# A minibinder on the acidic face of a DUF2267 protein

The starting design was a helical minibinder of 77 residues, lying with its second and fifth helices against a DUF2267 domain-containing protein from Halalkalicoccus. All structures and effects described here were computed, and none was measured.

Target sequence: MDESEFYDRVESRAEFGSEDEVLSITHATLRTLSERISEGQARDMADGQPRPIAESLTHHHGNPAEFSREEFAARIAVDDDVDADLEERDERILAVLGTLADAVGEEFSDMRNQLPGEFEELFVEAETEREIEN

Starting binder sequence: SSEEFEKLLRGMFENMGGAVAIYFYIKNGGELTPEVLANPDLIIEFLLENATEEEFEFMRRKYERVMARKRAKEARR

Structure prediction before any mutation:
């Protein structure tokens, strides 16, 4: 999946007001994910991805921070340049994670299976989100 | 002032959810428990005592952008 297709798929899974909004939530989500997972999992998922996606996925170096699903959303909210309301942000986070799951495949599932149950449920939900119909 | 900051925090919970306030709650040493998540007043009270002036200015700017974006969205309908 190339960079343009990645953003197009994210945009198809939630409502956005502009391309800048798509880029902002995509990279805020990926950078925050990089903080929660091991460097090894980040590198495994980044392999074969477009450079901007791979760079955000491998943003963090060192041991993963252990934080809750609520703090995951909180960190993204601060990092995201676009100030979406709560419902918009949650849908957008799911759109990014679902697109990542499609792009990466098995490595996403391997990463998901190593996270606590409440966190794993978030990522399973992202993998099952359908594209928005007209 | 303290009144201005409290009004800001209540506006944030009402209009953009608690995520940004929760971030600064944790950053300043707050413990995120089910009781705290169910009671925004605990987060607000903690931040009034513990957040720096710079952190409140960041939250104000973010809140102002959220509200501006909401107004622009409503105007396009």
């Amino acid at each position: 999946m190339d960079e343009s297709e990645f953003y197009d798929r994210v945009e198809s899974r939630a409502e956005f007001g502009s391309e800048d909004e798509v880029l902002s939530i995509t990279h805020a989500t990926l950078r925050t994910l990089s903080e929660r997972i091991s460097e090894g999992q980040a590198r495994d998922m980044a392999d074969g991805q477009p450079r901007p996606i791979a760079e955000s996925l491998t943003h963090h170096h060192g041991n993963p921070a252990e934080f809750s699903r609520e703090e995951f959303a909180a960190r993204i909210a601060v990092d995201d340049d676009v100030d979406a309301d709560l419902e918009e942000r949650d849908e957008r986070i799911l759109a990014v994670l679902g697109t990542l799951a499609d792009a990466v495949g098995e490595e996403f599932s391997d990463m998901r299976n190593q996270l606590p149950g409440e966190f794993e449920e978030l990522f399973v939900e992202a993998e099952t989100e359908r594209e928005i119909e007209n | 002032s303290s009144e201005e900051f409290e009004k800001l925090l209540r506006g944030m919970f009402e209009n953009m959810g608690g995520a940004v306030a929760i971030y600064f709650y944790i950053k300043n040493g707050g413990e995120l428990t089910p009781e705290v998540l169910a009671n925004p007043d605990l987060i607000i009270e903690f931040l009034l005592e513990n957040a720096t002036e710079e952190e409140f200015e960041f939250m104000r700017r973010k809140y102002e952008r959220v509200m501006a974006r909401k107004r622009a969205k409503e105007a396009r309908r």

The binder's second helix rested on the target helix spanning Glu70 to Val78. Its fifth helix followed the target's acidic loop around Asp83, while its Arg69 and Lys73 formed salt bridges with the target's Glu88. Each round changed binder residues in the baseline, the best design up to that point.

## The second helix and its surroundings

Upon introducing histidine in place of both Tyr23 and Lys73, the complex was predicted to form far less readily. Tyr23, in the second helix, had covered the target's Ala74, Arg75 and Val78, and Lys73 had paired with its Glu88. Smaller and mostly uncharged, histidine might have served poorly in either role, though no reliable pose emerged.

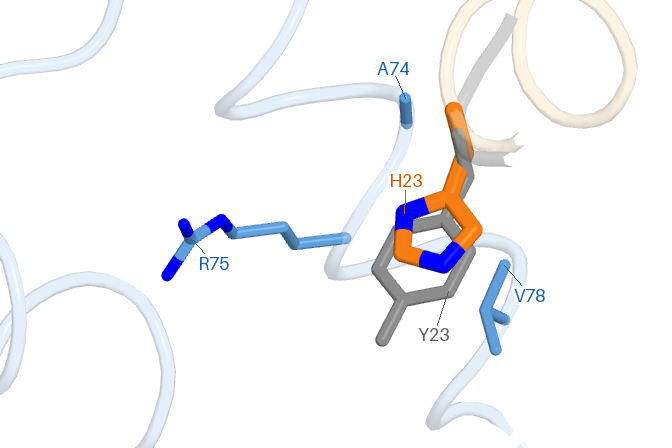
Histidine in place of Tyr23 by the target's Ala74, Arg75 and Val78, with the old side chain gray, the new orange and target residues blue. The close-ups each come from a single predicted structure, whose polar contacts are dashed; only those that persist from model to model count as bonds in the text.

The sequence containing glutamate in place of Leu32 was predicted to bind more loosely. This loop leucine had only grazed the target's Ser68 and Glu70. The variant's placement was uncertain, but repulsion between neighboring acids was a plausible cause.

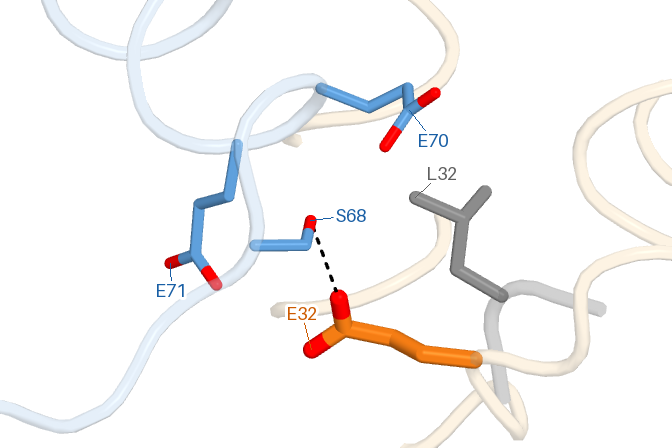
Glutamate in place of Leu32, with the target's Ser68, Glu70 and Glu71.

With phenylalanine in place of Leu32 and lysine in place of Arg65, predicted binding deteriorated. Arg65, in the fifth helix, had lain against the target's Asp83 in a salt bridge. Lysine kept the charge but lacked arginine's broad hydrogen-bonding head. Without a dependable pose, neither replacement could be singled out.

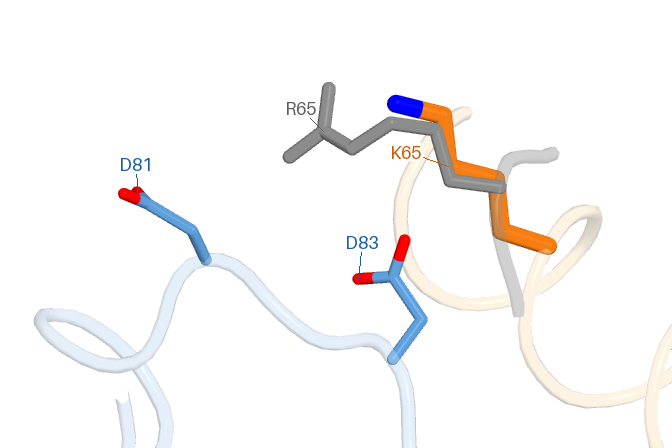
Lysine in place of Arg65, with the target's Asp81 and Asp83.

For the variant with glycine in place of Met16 and isoleucine in place of Val20, predicted affinity fell. Met16, in the first helix, had brushed the target's Leu86 and Arg89, while Val20 sat on its Ala77 and Val78. Glycine might have loosened the helix, or isoleucine crowded the contact; the model was too uncertain to tell.

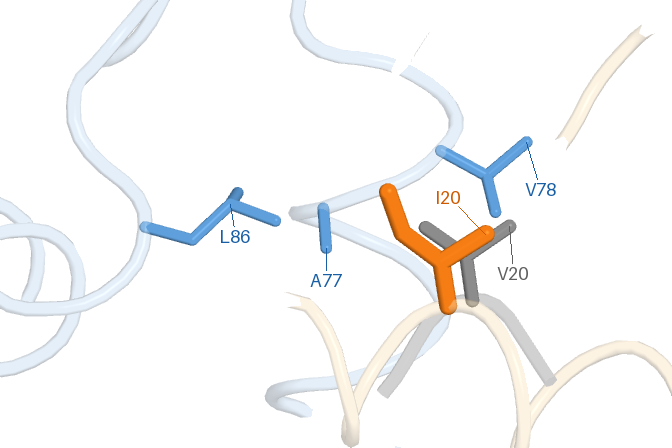
Isoleucine in place of Val20, with the target's Ala77, Val78 and Leu86.

Upon putting valine in place of Tyr23, the complex was predicted to form far less readily. No convincing pose remained, but this lone replacement isolated the position. Valine was presumably too short to span the target's Ala74, Arg75 and Val78 as the ring had, so hydrophobicity alone seemed insufficient.

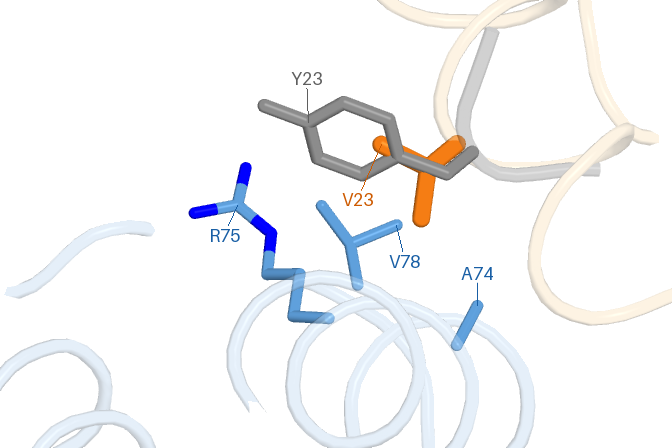
Valine in place of Tyr23, with the target's Ala74, Arg75 and Val78.

## The fifth helix and the acidic loop

The sequence containing asparagine in place of Lys62 and histidine in place of Val66 was predicted to bind more loosely, and had no settled pose. Both original residues had touched the target's Asp83. Lys62 had also formed a salt bridge with it and hydrogen bonds to the backbone of the target's Ala77 and Asp80, a network probably beyond a short, neutral amide.

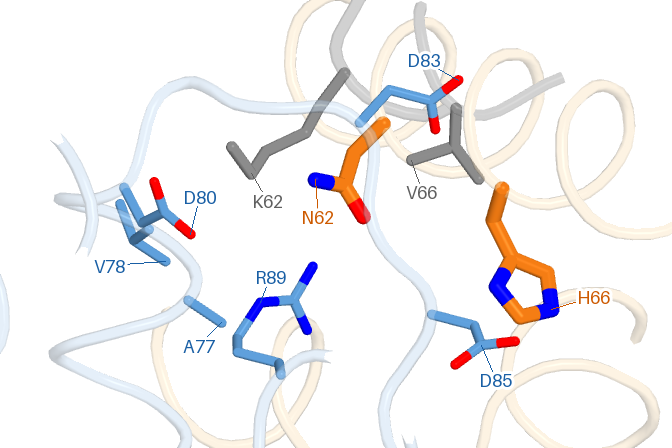
Asparagine in place of Lys62 and histidine in place of Val66, with the target's Ala77, Val78, Asp80, Asp83, Asp85 and Arg89.

With methionine in place of Val20 and leucine in place of Lys62, predicted binding deteriorated sharply. Leucine could offer neither lysine's charge nor its hydrogen bonds, and methionine brought a longer chain toward the target's Ala77 and Val78. Either might have contributed, as the variant could not be reliably positioned.

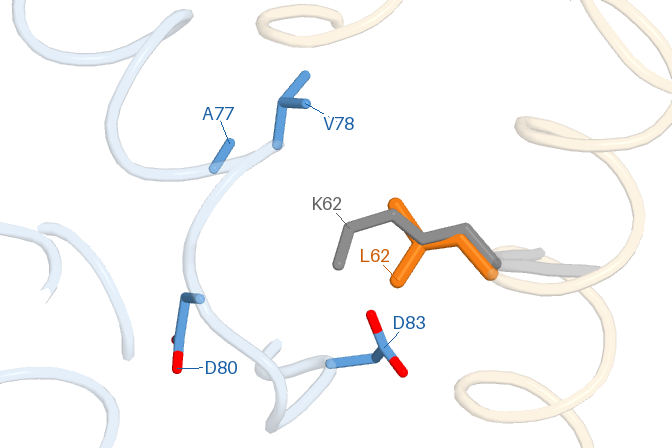
Leucine in place of Lys62, overlaid on the earlier design's pose, with the target's Ala77, Val78, Asp80 and Asp83.

For the variant with tyrosine in place of Val66, predicted affinity rose, and it became the baseline. Valine had reached only the target's Asp83, whereas tyrosine lay across Asp83, Ala84 and Asp85. A flat ring with a polar tip plausibly suited this acidic loop. The binder's Met16 also gained a backbone hydrogen bond with the target's Leu86, while Val20 lost contact with the target's Val78.

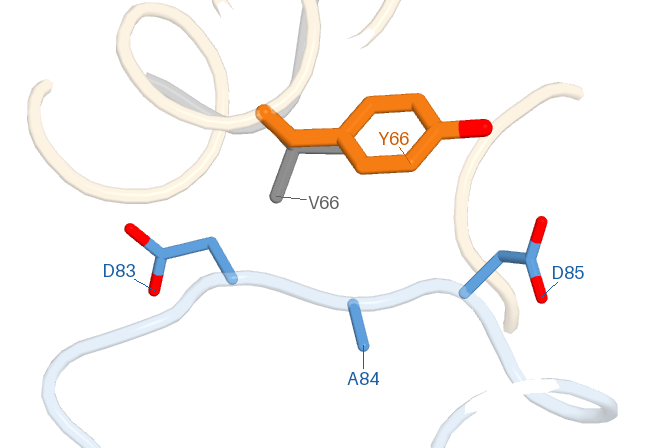
Tyrosine in place of Val66, with the target's Asp83, Ala84 and Asp85.

## Along the target helix from Glu70 to Val78

Upon introducing valine in place of Tyr23 and arginine in place of Leu37, the complex was predicted to form far less readily. Leu37, in the third helix, had rested on the target's Glu70. No trustworthy pose resulted, and since Val23 alone had already been very costly, the round revealed little about arginine.

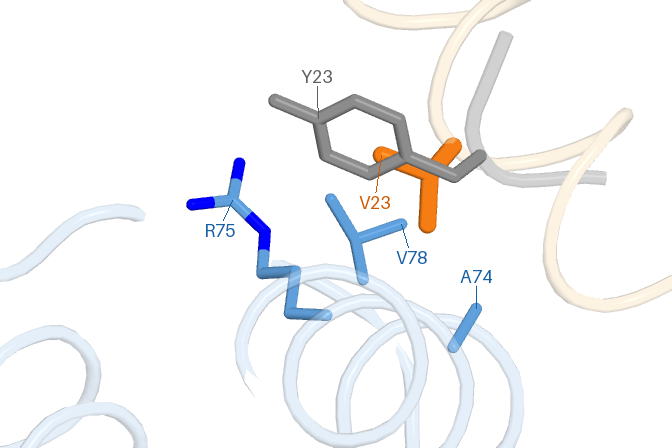
Valine in place of Tyr23, with the target's Ala74, Arg75 and Val78.

The sequence containing lysine in place of Ile26 and alanine in place of Lys62 was predicted to bind much more loosely. Ile26, in the second helix, had leaned on the target's Glu71. Any attraction lysine offered there apparently failed to offset losing the isoleucine and Lys62's polar network, although the new contacts remained unresolved.

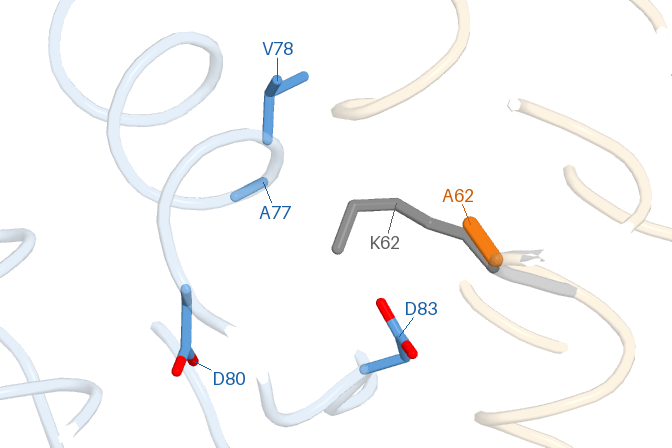
Alanine in place of Lys62, overlaid on the earlier design's pose, with the target's Ala77, Val78, Asp80 and Asp83.

With glutamate in place of Leu32, now alongside Tyr66, predicted binding again deteriorated. This time the model showed glutamate hydrogen-bonding to the target's Ser68 but lying close to its Glu70 and Glu71, where repulsion probably outweighed the new bond. The binder's Met16 lost its backbone bond, and Val20 regained the target's Val78.

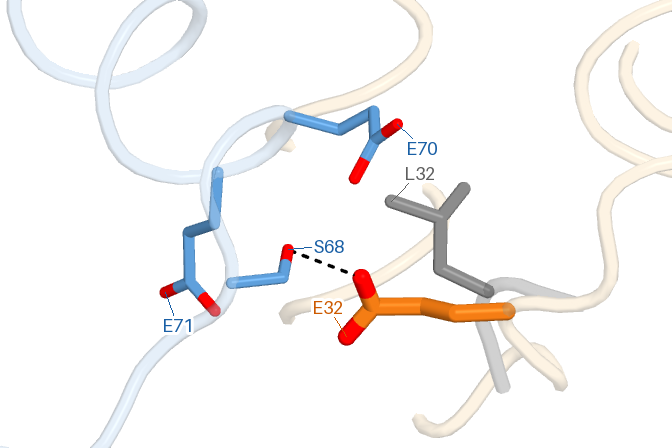
Glutamate in place of Leu32, with the target's Ser68, Glu70 and Glu71.

For the variant with phenylalanine in place of Leu32 and arginine in place of Leu37, predicted affinity fell steeply. Both new side chains lay against the target's Glu70, and arginine added a salt bridge. Met16 and Val20 shifted as in the preceding round. These largely favorable-looking contacts did not explain so large a loss.

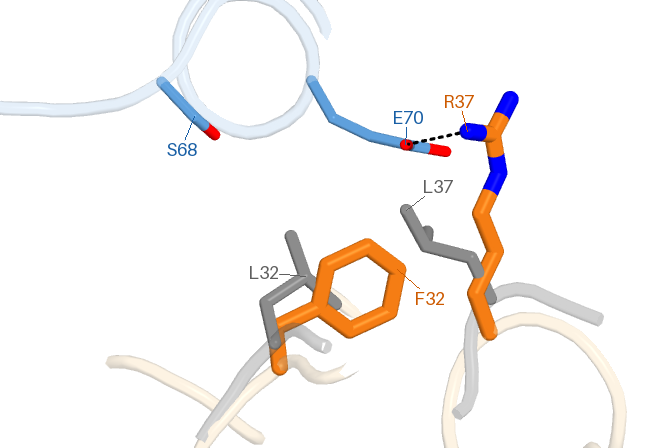
Phenylalanine in place of Leu32 and arginine in place of Leu37, with the target's Ser68 and Glu70.

Upon putting methionine in place of both Ile22 and Leu37, the complex was predicted to form less readily. Met37 kept leucine's contact with the target's Glu70, but Met22, in the second helix, gave up isoleucine's seat on Ala74 and merely skimmed Glu70. That loss, with Met16's backbone bond, may have outweighed the contacts Val20 and Lys62 gained with the target's Val78.

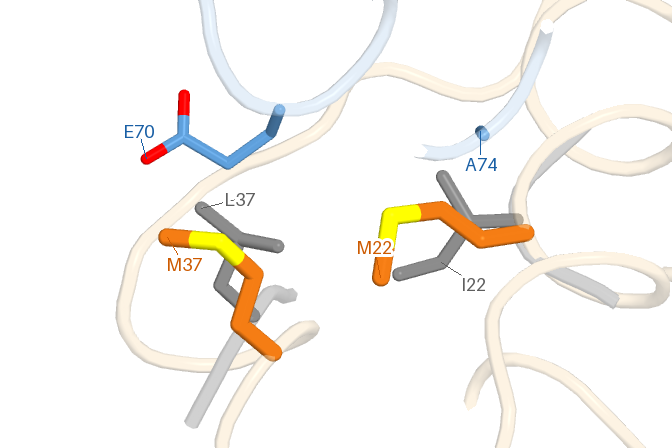
Methionine in place of Ile22 and Leu37, with the target's Glu70 and Ala74.

The sequence containing isoleucine in place of Leu37 and glutamine in place of Phe58 was predicted to bind far more loosely. Phe58, in the fifth helix, had covered the target's Val78, a nonpolar surface ill suited to an amide. Altered branching beside the target's Glu70 might also have mattered, and no clear pose separated these possibilities.

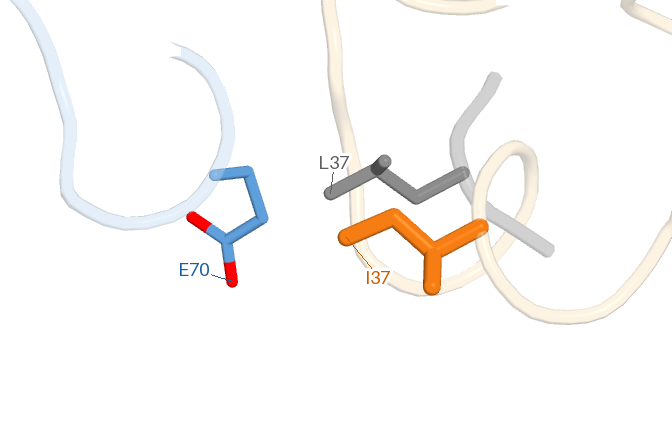
Isoleucine in place of Leu37, with the target's Glu70.

## Around the target's Ala77 and Asp83

With aspartate in place of Ala19 and asparagine in place of Arg65, predicted binding improved greatly, and both replacements entered the baseline. Ala19, in the second helix, had made only glancing contacts. Aspartate settled against the target's Ala73, Ala74 and Ala77 and formed a salt bridge with its Arg89, a basic spot on an acidic face. Asn65 stayed against the target's Asp83, exchanging arginine's salt bridge for a hydrogen bond. The credit belonged to the pair, since neither was tested alone.

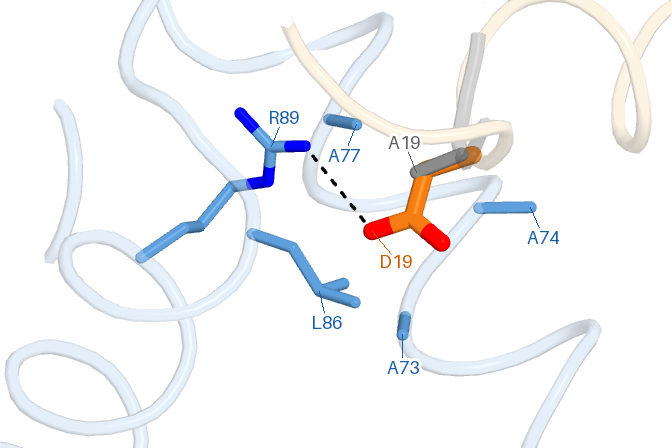
Aspartate in place of Ala19, with the target's Ala73, Ala74, Ala77, Leu86 and Arg89.

For the variant with isoleucine in place of Phe58 and histidine in place of Lys62, predicted affinity fell. Ile58 lost phenylalanine's hold on the target's Val78. His62 touched that valine and hydrogen-bonded to the target's Asp83, but lacked lysine's salt bridge and backbone bonds. Shorter reach at both positions was a likely explanation.

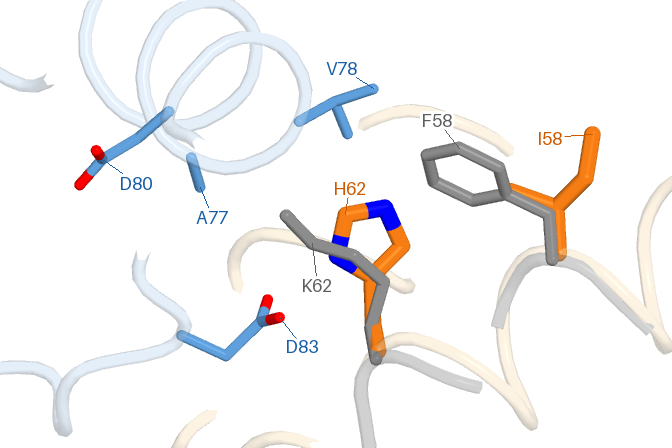
Isoleucine in place of Phe58 and histidine in place of Lys62, with the target's Ala77, Val78, Asp80 and Asp83.

Upon putting lysine in place of Asn65, the complex was predicted to form less readily. Lysine abandoned the target's Asp83 for a hydrogen bond to the backbone of Asp81, while the binder's Asp19 traded contact with the target's Ala77 for closer contact with Arg89. Direct engagement of Asp83 seemed to matter more here than positive charge.

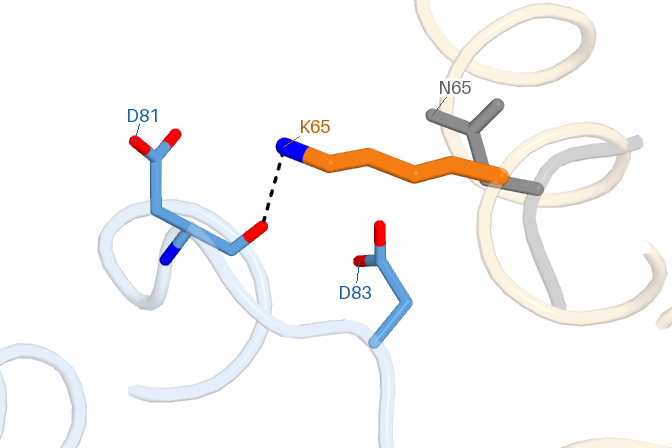
Lysine in place of Asn65, with the target's Asp81 and Asp83.

## The interface as a whole

The best design carried Asp19, Asn65 and Tyr66. It had a confidently modelled interface and was predicted to bind far better than the start.

Final binder sequence: SSEEFEKLLRGMFENMGGDVAIYFYIKNGGELTPEVLANPDLIIEFLLENATEEEFEFMRRKYENYMARKRAKEARR

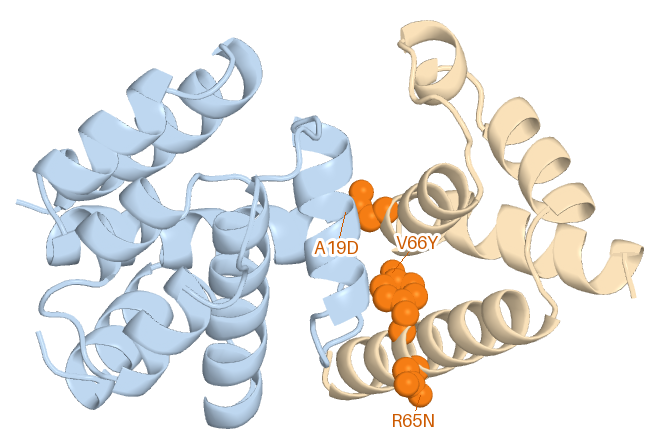
The final complex, with the target pale blue, the binder pale orange and side chains differing from the start as orange spheres.

The predictions favored large rings on the binder: Tyr23 over the target's Ala74, Arg75 and Val78, and Tyr66 along its acidic loop. Phe58 and the aliphatic Val20, Ile22, Ile26 and Leu37 completed the packing, though none was varied alone.

Among polar binder residues, they favored Asp19 facing the target's Arg89 together with Asn65 bonded to its Asp83. Lys62, with its long charged reach, appeared worth keeping, since every variant lacking it fared worse, albeit always with another replacement. Arg69 and Lys73 retained their salt bridges to the target's Glu88.

The predictions disfavored a smaller side chain at binder position 23, an acid at 32 and lysine at 65. Despite the target's acidity, no variant that introduced a positive charge was predicted to bind better.